The target is a KTSC domain-containing protein from Haladaptatus pallidirubidus.

Target sequence: MPNQQPISALESTPDEIRVNLGEWVRVQSSNIHRVSYSKFDQVLAIEFHGGREYWYRGVPESIWEGLLAASSKGGYHHQNIKWDFPYVQVRGP

Starting nanobody, numbered sequentially rather than by an antibody scheme: QVQLVESGGALVQPGGSLRLSCAASGFISRGALIRWYRQAPGKEREWVAGMNLDDGETSYEDSVKGRFTISRDDARNTVYLQMNSLKPEDTAVYYCNVYDWGQYWGQGTQVTVSS

The predicted pose of the binder on its target:
Amino acid sequence: MPNQQPISALESTPDEIRVNLGEWVRVQSSNIHRVSYSKFDQVLAIEFHGGREYWYRGVPESIWEGLLAASSKGGYHHQNIKWDFPYVQVRGP
Amino acid sequence: QVQLVESGGALVQPGGSLRLSCAASGFISRGALIRWYRQAPGKEREWVAGMNLDDGETSYEDSVKGRFTISRDDARNTVYLQMNSLKPEDTAVYYCNVYDWGQYWGQGTQVTVSS
């Protein structure tokens, strides 16, 4: 049998006890429902319509502020967040 | 800490194909980004492709879409870049990168596309 484990099986998802997210902000977007941020932990949380929720880690406050200011939240997410920061899905199907 | 070793770079003719490998050792978190970059002589290193390890979603730089495919083999702890329809413009040193709690880079593997 191989001694290696799947990469995705090697770490548990960060839980809410370890990260104290700020207040959730509802946004106007076809894809994104609400967002939240922890400055201390540098974690950005995004809940999409339909209930899927993702946490992005190592996210500087400037990215959080840019997301709030962006005219297209989904466009900003794709261009500046999704492929620039590690993420896990913490809720949803 | 993670160590990455790329392999598979070679000299090929235009229109040819190569598969690059990035063998990883050490612990990599669920949700880490696996990325391929390339650097041509005299140019800055540019992003080529990425994969998130939590859901397996991928993305590609526009000039390689439809020609390059990033994939993984969890049993071998290895990530691949399948490169098809190679052009002279694809000539570069290709680097594997893991963004987890920190960033880790391989040593690079040379791809040369020349008649």
């Amino acid at each position: 049998m191989p001694n290696q484990q799947p990469i995705s099986a090697l770490e548990s998802t960060p839980d809410e006890i370890r990260v104290n997210l700020g207040e959730w902000v509802r946004v106007q977007s076809s894809n994104i429902h609400r967002v939240s941020y922890s400055k201390f932990d540098q974690v950005l949380a995004i809940e999409f319509h339909g209930g899927r929720e993702y946490w992005y880690r190592g996210v500087p406050e400037s990215i959080w502020e840019g997301l709030l200011a962006a005219s297209s939240k989904g466009g900003y997410h794709h261009q500046n967040i999704k492929w620039d920061f590690p993420y896990v899905q913490v809720r949803g199907p | 800490q993670v160590q990455l070793v790329e392999s598979g770079g070679a000299l090929v003719q235009p229109g040819g194909s190569l598969r690059l490998s990035c063998a990883a050792s050490g612990f990599i978190s669920r949700g880490a980004l696996i990325r391929w970059y390339r650097q041509a002589p005299g140019k800055e290193r540019e992003w080529v492709a990425g994969m998130n390890l939590d859901d397996g979603e991928t993305s590609y730089e526009d000039s390689v879409k439809g020609r390059f495919t990033i994939s993984r083999d969890d049993a071998r702890n290895t990530v691949y870049l399948q490169m098809n329809s190679l052009k002279p413009e694809d000539t570069a040193v290709y680097y594997c990168n893991v963004y987890d709690w920190g960033q880790y880079w391989g040593q690079g593997t040379q791809v040369t596309v020349s008649s």

Every structure and outcome here is a computed prediction of the interface, with no laboratory measurement behind it.

## Trial 1: S29G and L33I

With S29G and L33I in the binder's CDR1, the modelled interface deteriorates. In the starting design, Ser29 hydrogen bonds to target Glu11, while Leu33 rests against target Trp83, Asp84 and Phe85. The variant cannot be placed reliably, so its contacts are unknown. Glycine removes the hydroxyl, and isoleucine branches closer to the backbone than leucine, which may spoil the fit against the aromatic patch. Either change could be responsible, and the starting design remains the running best.

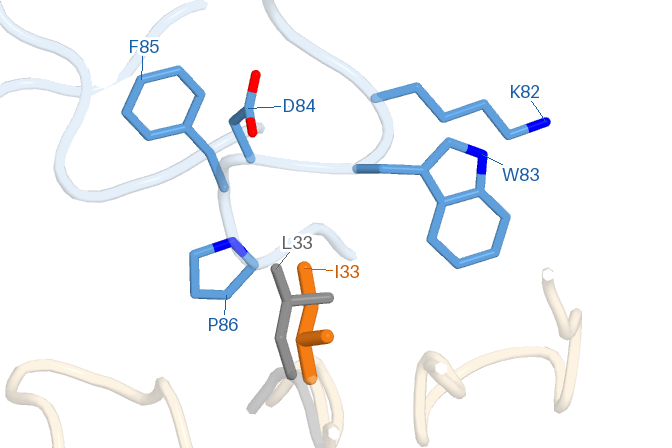
L33I beside target Trp83, Asp84 and Phe85, with the old side chain in gray, the new one in orange and target residues in blue. Here and below, any dashes link polar atoms that lie close in one sampled model; the discussion ignores those that don't recur across predictions.

## Trial 2: R30T and A32F

The next CDR1 pair is R30T and A32F, and the modelled interface deteriorates again. Binder Arg30 originally lies against target Val88, and binder Ala32 just grazes target Arg57 and Pro86. No dependable pose emerges afterwards. Threonine may be too short to replace arginine, or the phenyl ring too large for the space alanine occupies. Neither change is kept.

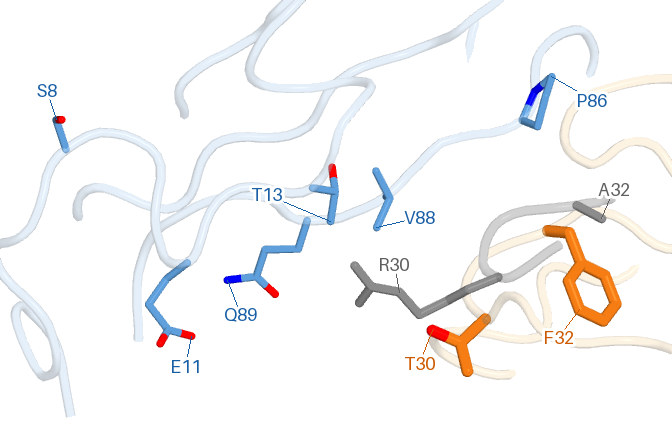
R30T and A32F, with target residues including Glu11, Pro86 and Val88.

## Trial 3: R35K and G56S

Combining R35K in CDR1 with G56S in CDR2 improves the modelled interface. Binder Arg35 only brushes target Trp83 and Asp84, whereas Lys35 donates a hydrogen bond to the Trp83 backbone. Its compact ammonium group may reach that carbonyl more easily than a broad guanidinium can. Binder position 56 makes no lasting contact as glycine or serine, so lysine is the likelier contributor, although the trial does not separate them. Both changes enter the running best.

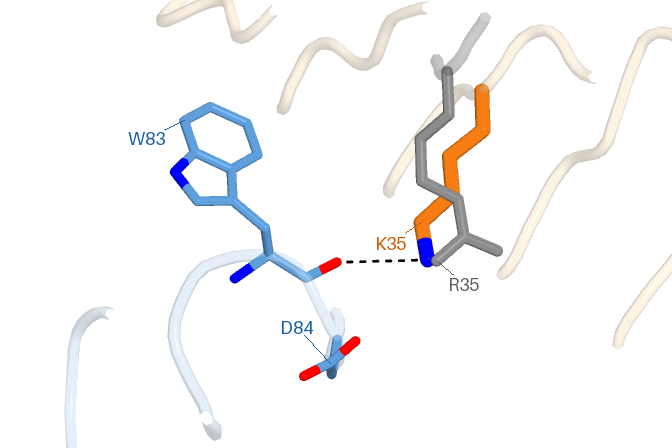
R35K next to target Trp83 and Asp84.

## Trial 4: S29R and Y99D

When S29R in CDR1 is paired with Y99D in CDR3, the modelled interface deteriorates. In the running best, Ser29 now hydrogen bonds to target Arg57, and Tyr99 covers target Asp84, Phe85 and Pro86. The variant has no trustworthy pose, but charge repulsion is plausible at both sites: one change puts arginine near Arg57, and the other trades an aromatic ring for a carboxylate near Asp84. Both are dropped.

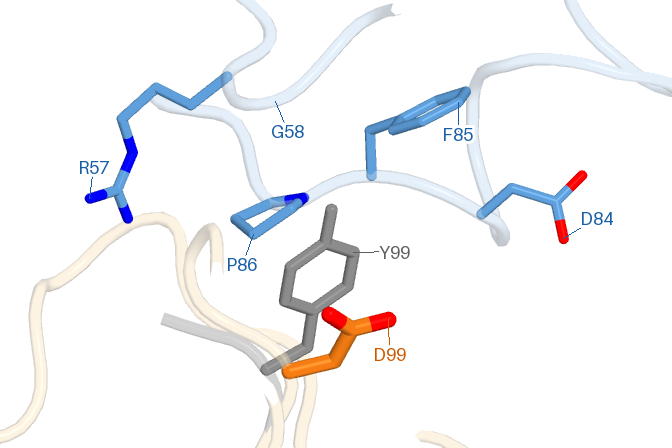
Y99D laid onto the earlier design's pose, near target Asp84, Phe85 and Pro86.

## Trial 5: F27S and W101Y

This trial makes F27S in CDR1 and W101Y in CDR3, and the modelled interface improves. Binder Phe27 leans on target Glu11, while Ser27 has no regular partner. Binder Trp101 contacts target Ile17 and Arg57; in the shifted pose, Tyr101 keeps Arg57 and hydrogen bonds to Asp15 in a target helix. A smaller ring with a hydroxyl may suit this charged surface, though neither change is tested alone here. The pair is carried forward.

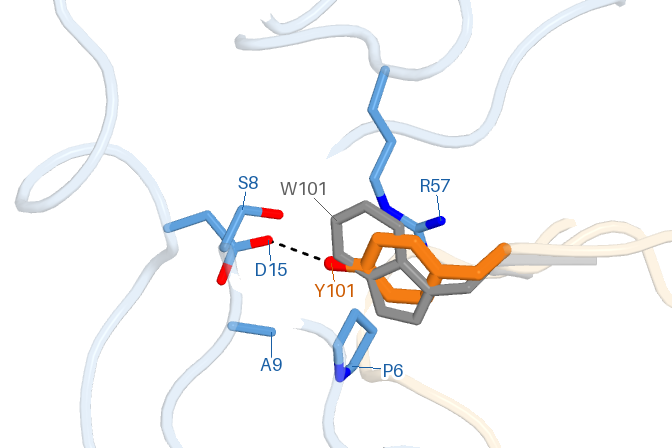
W101Y near target Asp15 and Arg57, with the old binder laid onto the new pose.

## Trial 6: N52M

The single CDR2 change N52M makes the modelled interface deteriorate sharply. Binder Asn52 sits against target Tyr87 and hydrogen bonds to its backbone, in a strand. With Met52, the binder finds no convincing placement. Methionine cannot reproduce the amide's hydrogen bonding, which suggests that this site needs a polar group to satisfy the target's exposed backbone. The running best is unchanged.

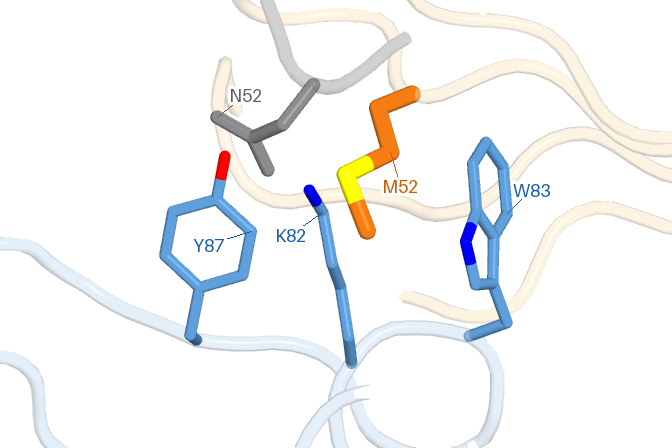
N52M among target Lys82, Trp83 and Tyr87.

## Trial 7: S27F

S27F restores the original CDR1 residue, and the modelled interface stays about level. Neither Ser27 nor Phe27 holds a persistent target contact here, although the pose moves and binder Ser29 picks up a hydrogen bond to target Arg57. Position 27 therefore seems to matter little, which points to W101Y as the useful part of trial 5. The running best keeps Ser27.

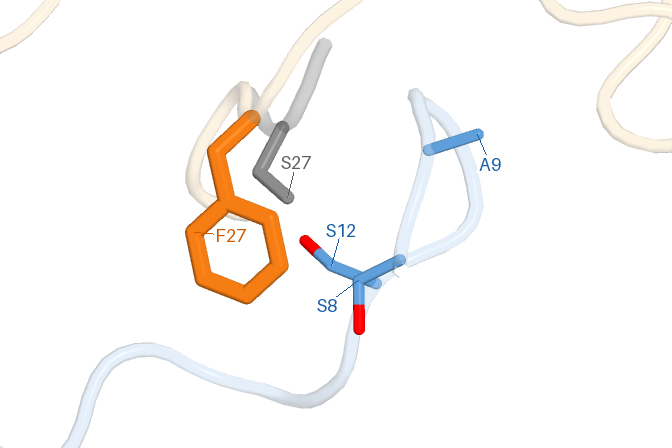
S27F near target Ser8, Ala9 and Ser12, with the old binder laid onto the new pose.

## Trial 8: N52H

With N52H in CDR2, the modelled interface improves greatly. Binder His52 gives up asparagine's hydrogen bond to the target Tyr87 backbone, forms one to the target Lys82 backbone, and nestles against target Trp83 as well as Tyr87. Imidazole offers both a polar group and a flat ring, a likely advantage beside two aromatic residues and one that methionine lacks.

The pose also adjusts. Binder Ser29 gains a hydrogen bond to target Arg57, binder Leu33 reaches target Pro86, and binder Asp54 meets target Tyr87, while binder Arg30 loses a hydrogen bond to the target Gln89 backbone. This variant becomes the running best.

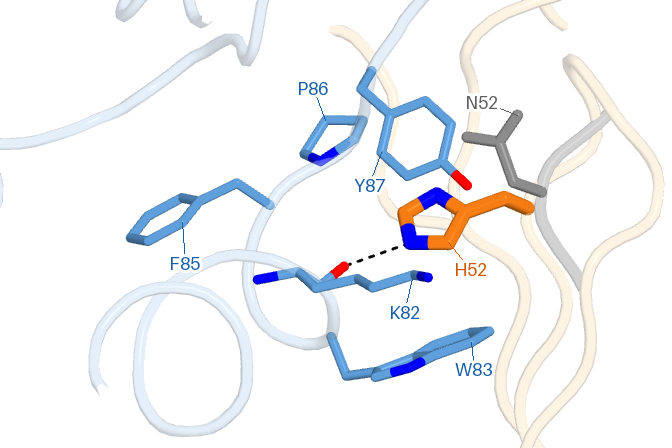
N52H with target Lys82, Trp83, Phe85, Pro86 and Tyr87.

## Trial 9: T58S

After T58S in CDR2, the modelled interface deteriorates markedly. Threonine and serine both make only glancing contact with target Trp83, so the contacts do not explain the result. Threonine's branched side chain might help hold the binder's local strand conformation, but that is conjecture. Thr58 stays.

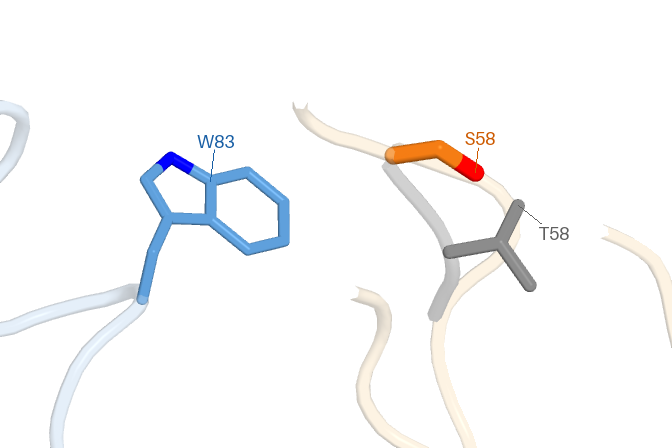
T58S beside target Trp83.

## Trial 10: Y99W and Y101S

Two CDR3 changes, Y99W and Y101S, cause the modelled interface to deteriorate. Binder Trp99 covers the same target residues as tyrosine, Asp84, Phe85 and Pro86, so the larger ring finds no new partner. Binder Ser101 loses the contact that Tyr101 makes with target Arg57. Removing that ring from the arginine is the more visible cost, though tryptophan may contribute too. Binder His52 gains contact with target Pro86, but the pair is not kept.

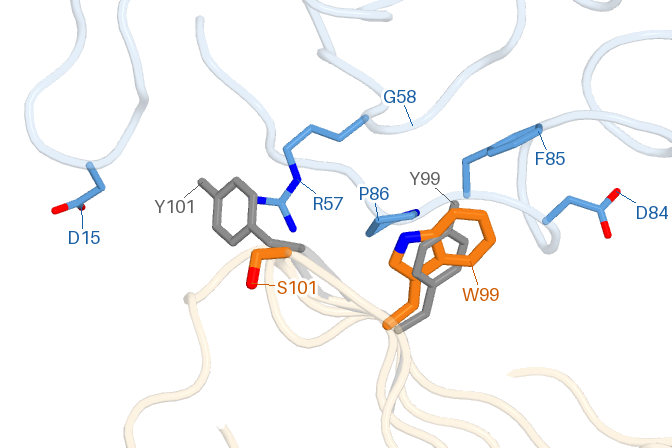
Y99W and Y101S, with target Arg57, Asp84, Phe85 and Pro86.

## Trial 11: D54S and D55N

D54S and D55N remove two negative charges from CDR2, and the modelled interface deteriorates. Like the aspartate it replaces, binder Ser54 touches target Tyr87 and Val88 and hydrogen bonds to the Gln89 backbone. Binder Asn55 likewise preserves the contact and hydrogen bond with target Tyr87. Binder His52 even adds contact with target Pro86, and binder Glu57 a hydrogen bond to Tyr87. The contacts leave the decline unexplained, although the lost charge may matter. Both aspartates remain.

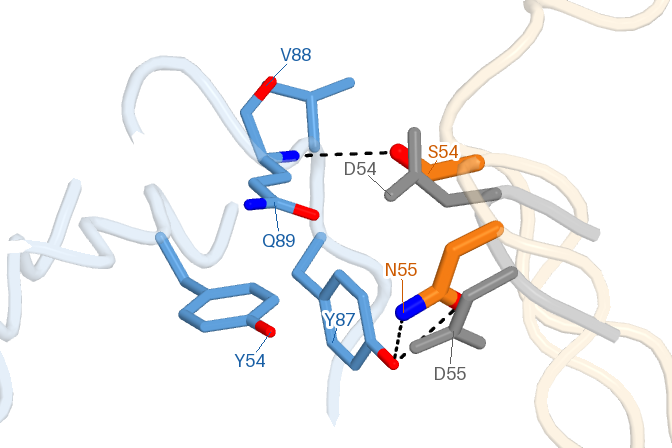
D54S and D55N alongside target Tyr87, Val88 and Gln89.

## Trial 12: G50P and Y101M

With G50P in CDR2 and Y101M in CDR3, the modelled interface deteriorates severely. Binder Gly50 skims target Trp83, whereas Pro50 has no stable contact. Binder Met101 abandons tyrosine's partner, target Arg57, and only grazes target Glu16. As the pose shifts, binder Asp54 loses target Tyr87 and binder Glu57 settles against target Lys82. Proline may distort the backbone leading to His52, and the lost aromatic ring may add to the damage. Both changes are discarded.

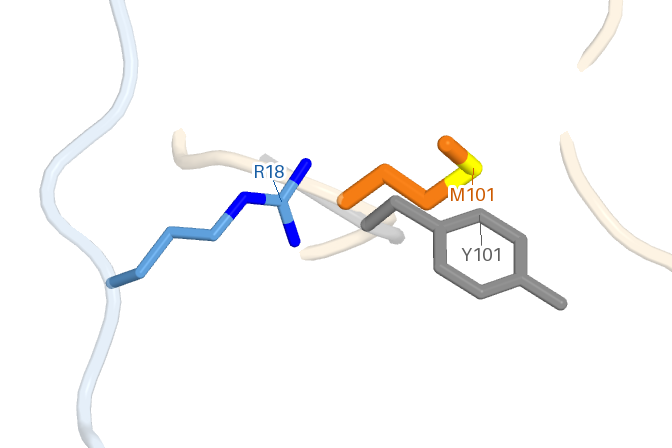
Y101M with target Arg18, the old binder laid onto the new pose.

## Trial 13: R30S and G50Y

Pairing R30S in CDR1 with G50Y in CDR2 makes the modelled interface deteriorate heavily. In the running best, Arg30 lightly touches target Val88, and Gly50 does the same to target Trp83. The variant yields no reliable pose. A tyrosine where there was no side chain could crowd Trp83 or neighbouring binder residues, although a cost from R30S cannot be excluded. The running best stands.

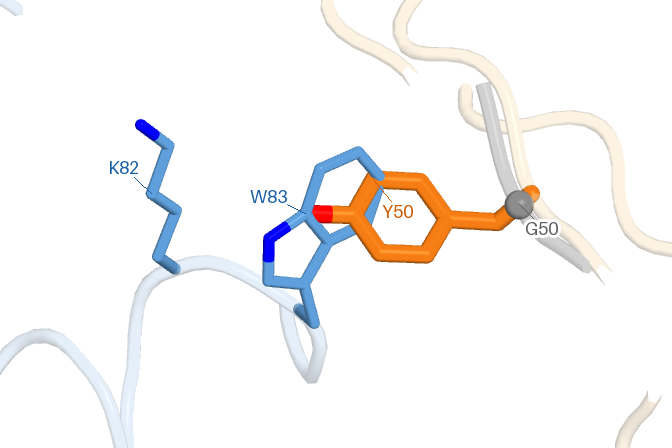
G50Y laid onto the earlier design's pose, beside target Lys82 and Trp83.

## Trial 14: K35R and H52Y

Here K35R in CDR1 accompanies H52Y in CDR2, and the modelled interface deteriorates steeply. Binder Arg35 loses lysine's hydrogen bond to the target Trp83 backbone. Binder Tyr52 still lies against target Trp83 and Tyr87, but bonds to the backbone of Trp83 and Phe85 instead of Lys82.

In the shifted pose, binder Ser29, Leu33 and Asp54 lose their respective contacts with target Arg57, Pro86 and Val88, though Asp54 gains a hydrogen bond to Tyr87. The longer tyrosine may push the binder out of register, but its effect cannot be separated from arginine's. Neither is kept.

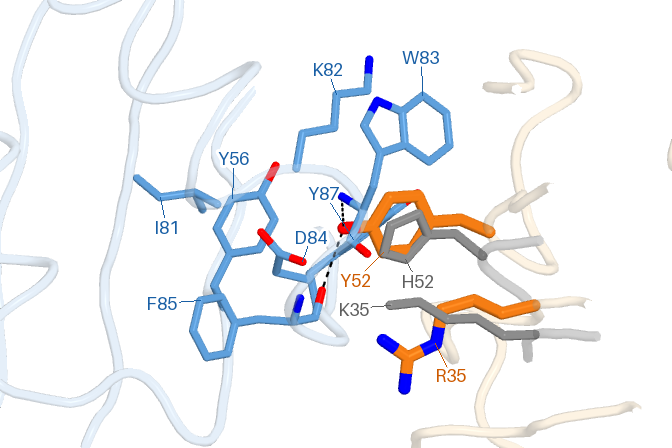
H52Y and K35R, with target Lys82, Trp83, Phe85 and Tyr87.

## Trial 15: G31A and D55W

Under G31A in CDR1 and D55W in CDR2, the modelled interface deteriorates greatly. Binder Ala31 retains glycine's backbone-to-backbone hydrogen bond with target Tyr87 and adds some packing there. Binder Trp55 gives up aspartate's hydrogen bond and contact with Tyr87, bonding to target Gln89 instead. New contacts from binder His52, Glu57 and Tyr101 do not compensate. Tryptophan may be a poor substitute for a small acidic partner, or alanine may strain a close backbone approach. The pair is dropped.

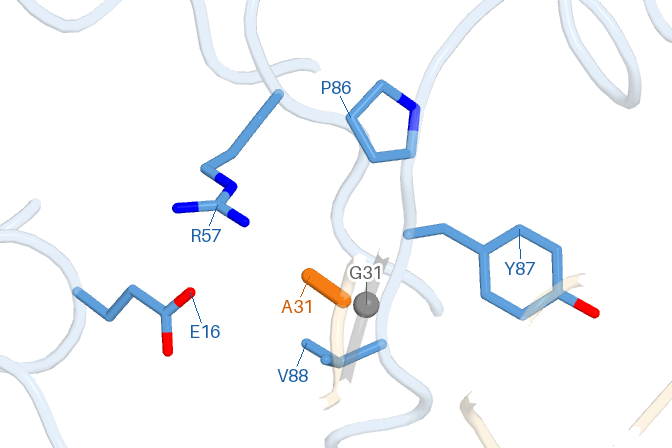
G31A near target Pro86, Tyr87 and Val88.

## Trial 16: M51R

M51R in CDR2 leads the modelled interface to deteriorate sharply. Both side chains scarcely reach target Trp83, yet the pose moves. Binder Ser29 and Lys35 lose their hydrogen bonds to target Arg57 and the Trp83 backbone, and binder Leu33 leaves target Pro86. Binder His52 gains contact with target Lys82 and a bond to the Phe85 backbone. The effect looks indirect: methionine may support CDR2 in a way that charged arginine cannot. Met51 stays.

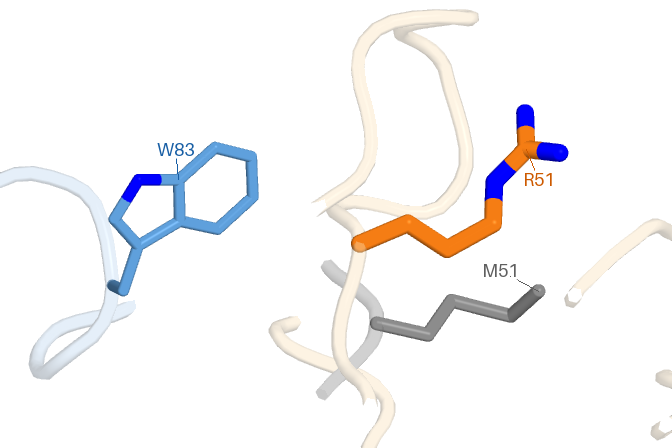
M51R beside target Trp83.

## The final design and what the target wants

The best design overall comes from trial 8 and carries F27S, R35K, N52H, G56S and W101Y. Its interface is confidently predicted and, as modelled, greatly improved over the start.

Final sequence: QVQLVESGGALVQPGGSLRLSCAASGSISRGALIKWYRQAPGKEREWVAGMHLDDSETSYEDSVKGRFTISRDDARNTVYLQMNSLKPEDTAVYYCNVYDYGQYWGQGTQVTVSS

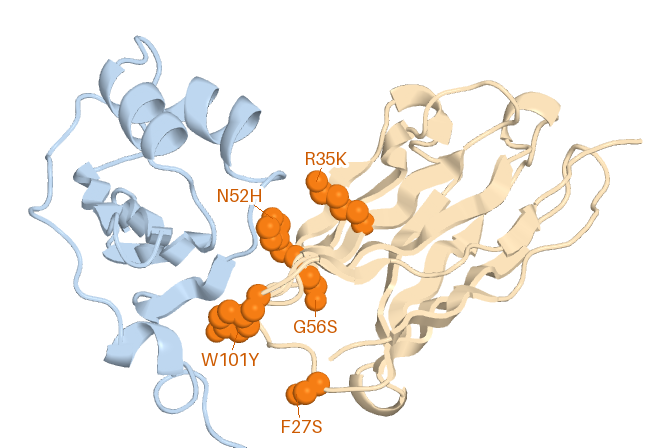
The final complex, with the target in pale blue, the binder in pale orange and side chains that differ from the start as orange spheres.

The predictions favor a binder that follows the target's loop and strand from Lys82 to Gln89, combining packing with hydrogen bonds to its backbone. Binder His52 is the clearest example, a compact polar ring that bonds to target Lys82 while touching Trp83 and Tyr87. Binder Lys35, Gly31 and Asp54 bond to the backbone of target Trp83, Tyr87 and Gln89, respectively. The binder's aliphatic Leu33 and aromatic Tyr99 cover the loop, and its small Ser59 rests against Trp83.

Around this core, the favored residues are polar or complementary in charge. Binder Asp55 hydrogen bonds to target Tyr87, and binder Glu57 forms a salt bridge with target Lys82. Target Arg57 is met by a hydroxyl, a carboxylate and a ring, from binder Ser29, Asp100 and Tyr101.

Binder position 27 accepts serine or phenylalanine, but sparse contact does not guarantee freedom: M51R and T58S are each strongly disfavored, as is N52M in the core. With less certainty, because the changes come in pairs, the predictions also argue against replacing Gly50, neutralizing Asp54 and Asp55, or removing the aromatic rings at positions 99 and 101.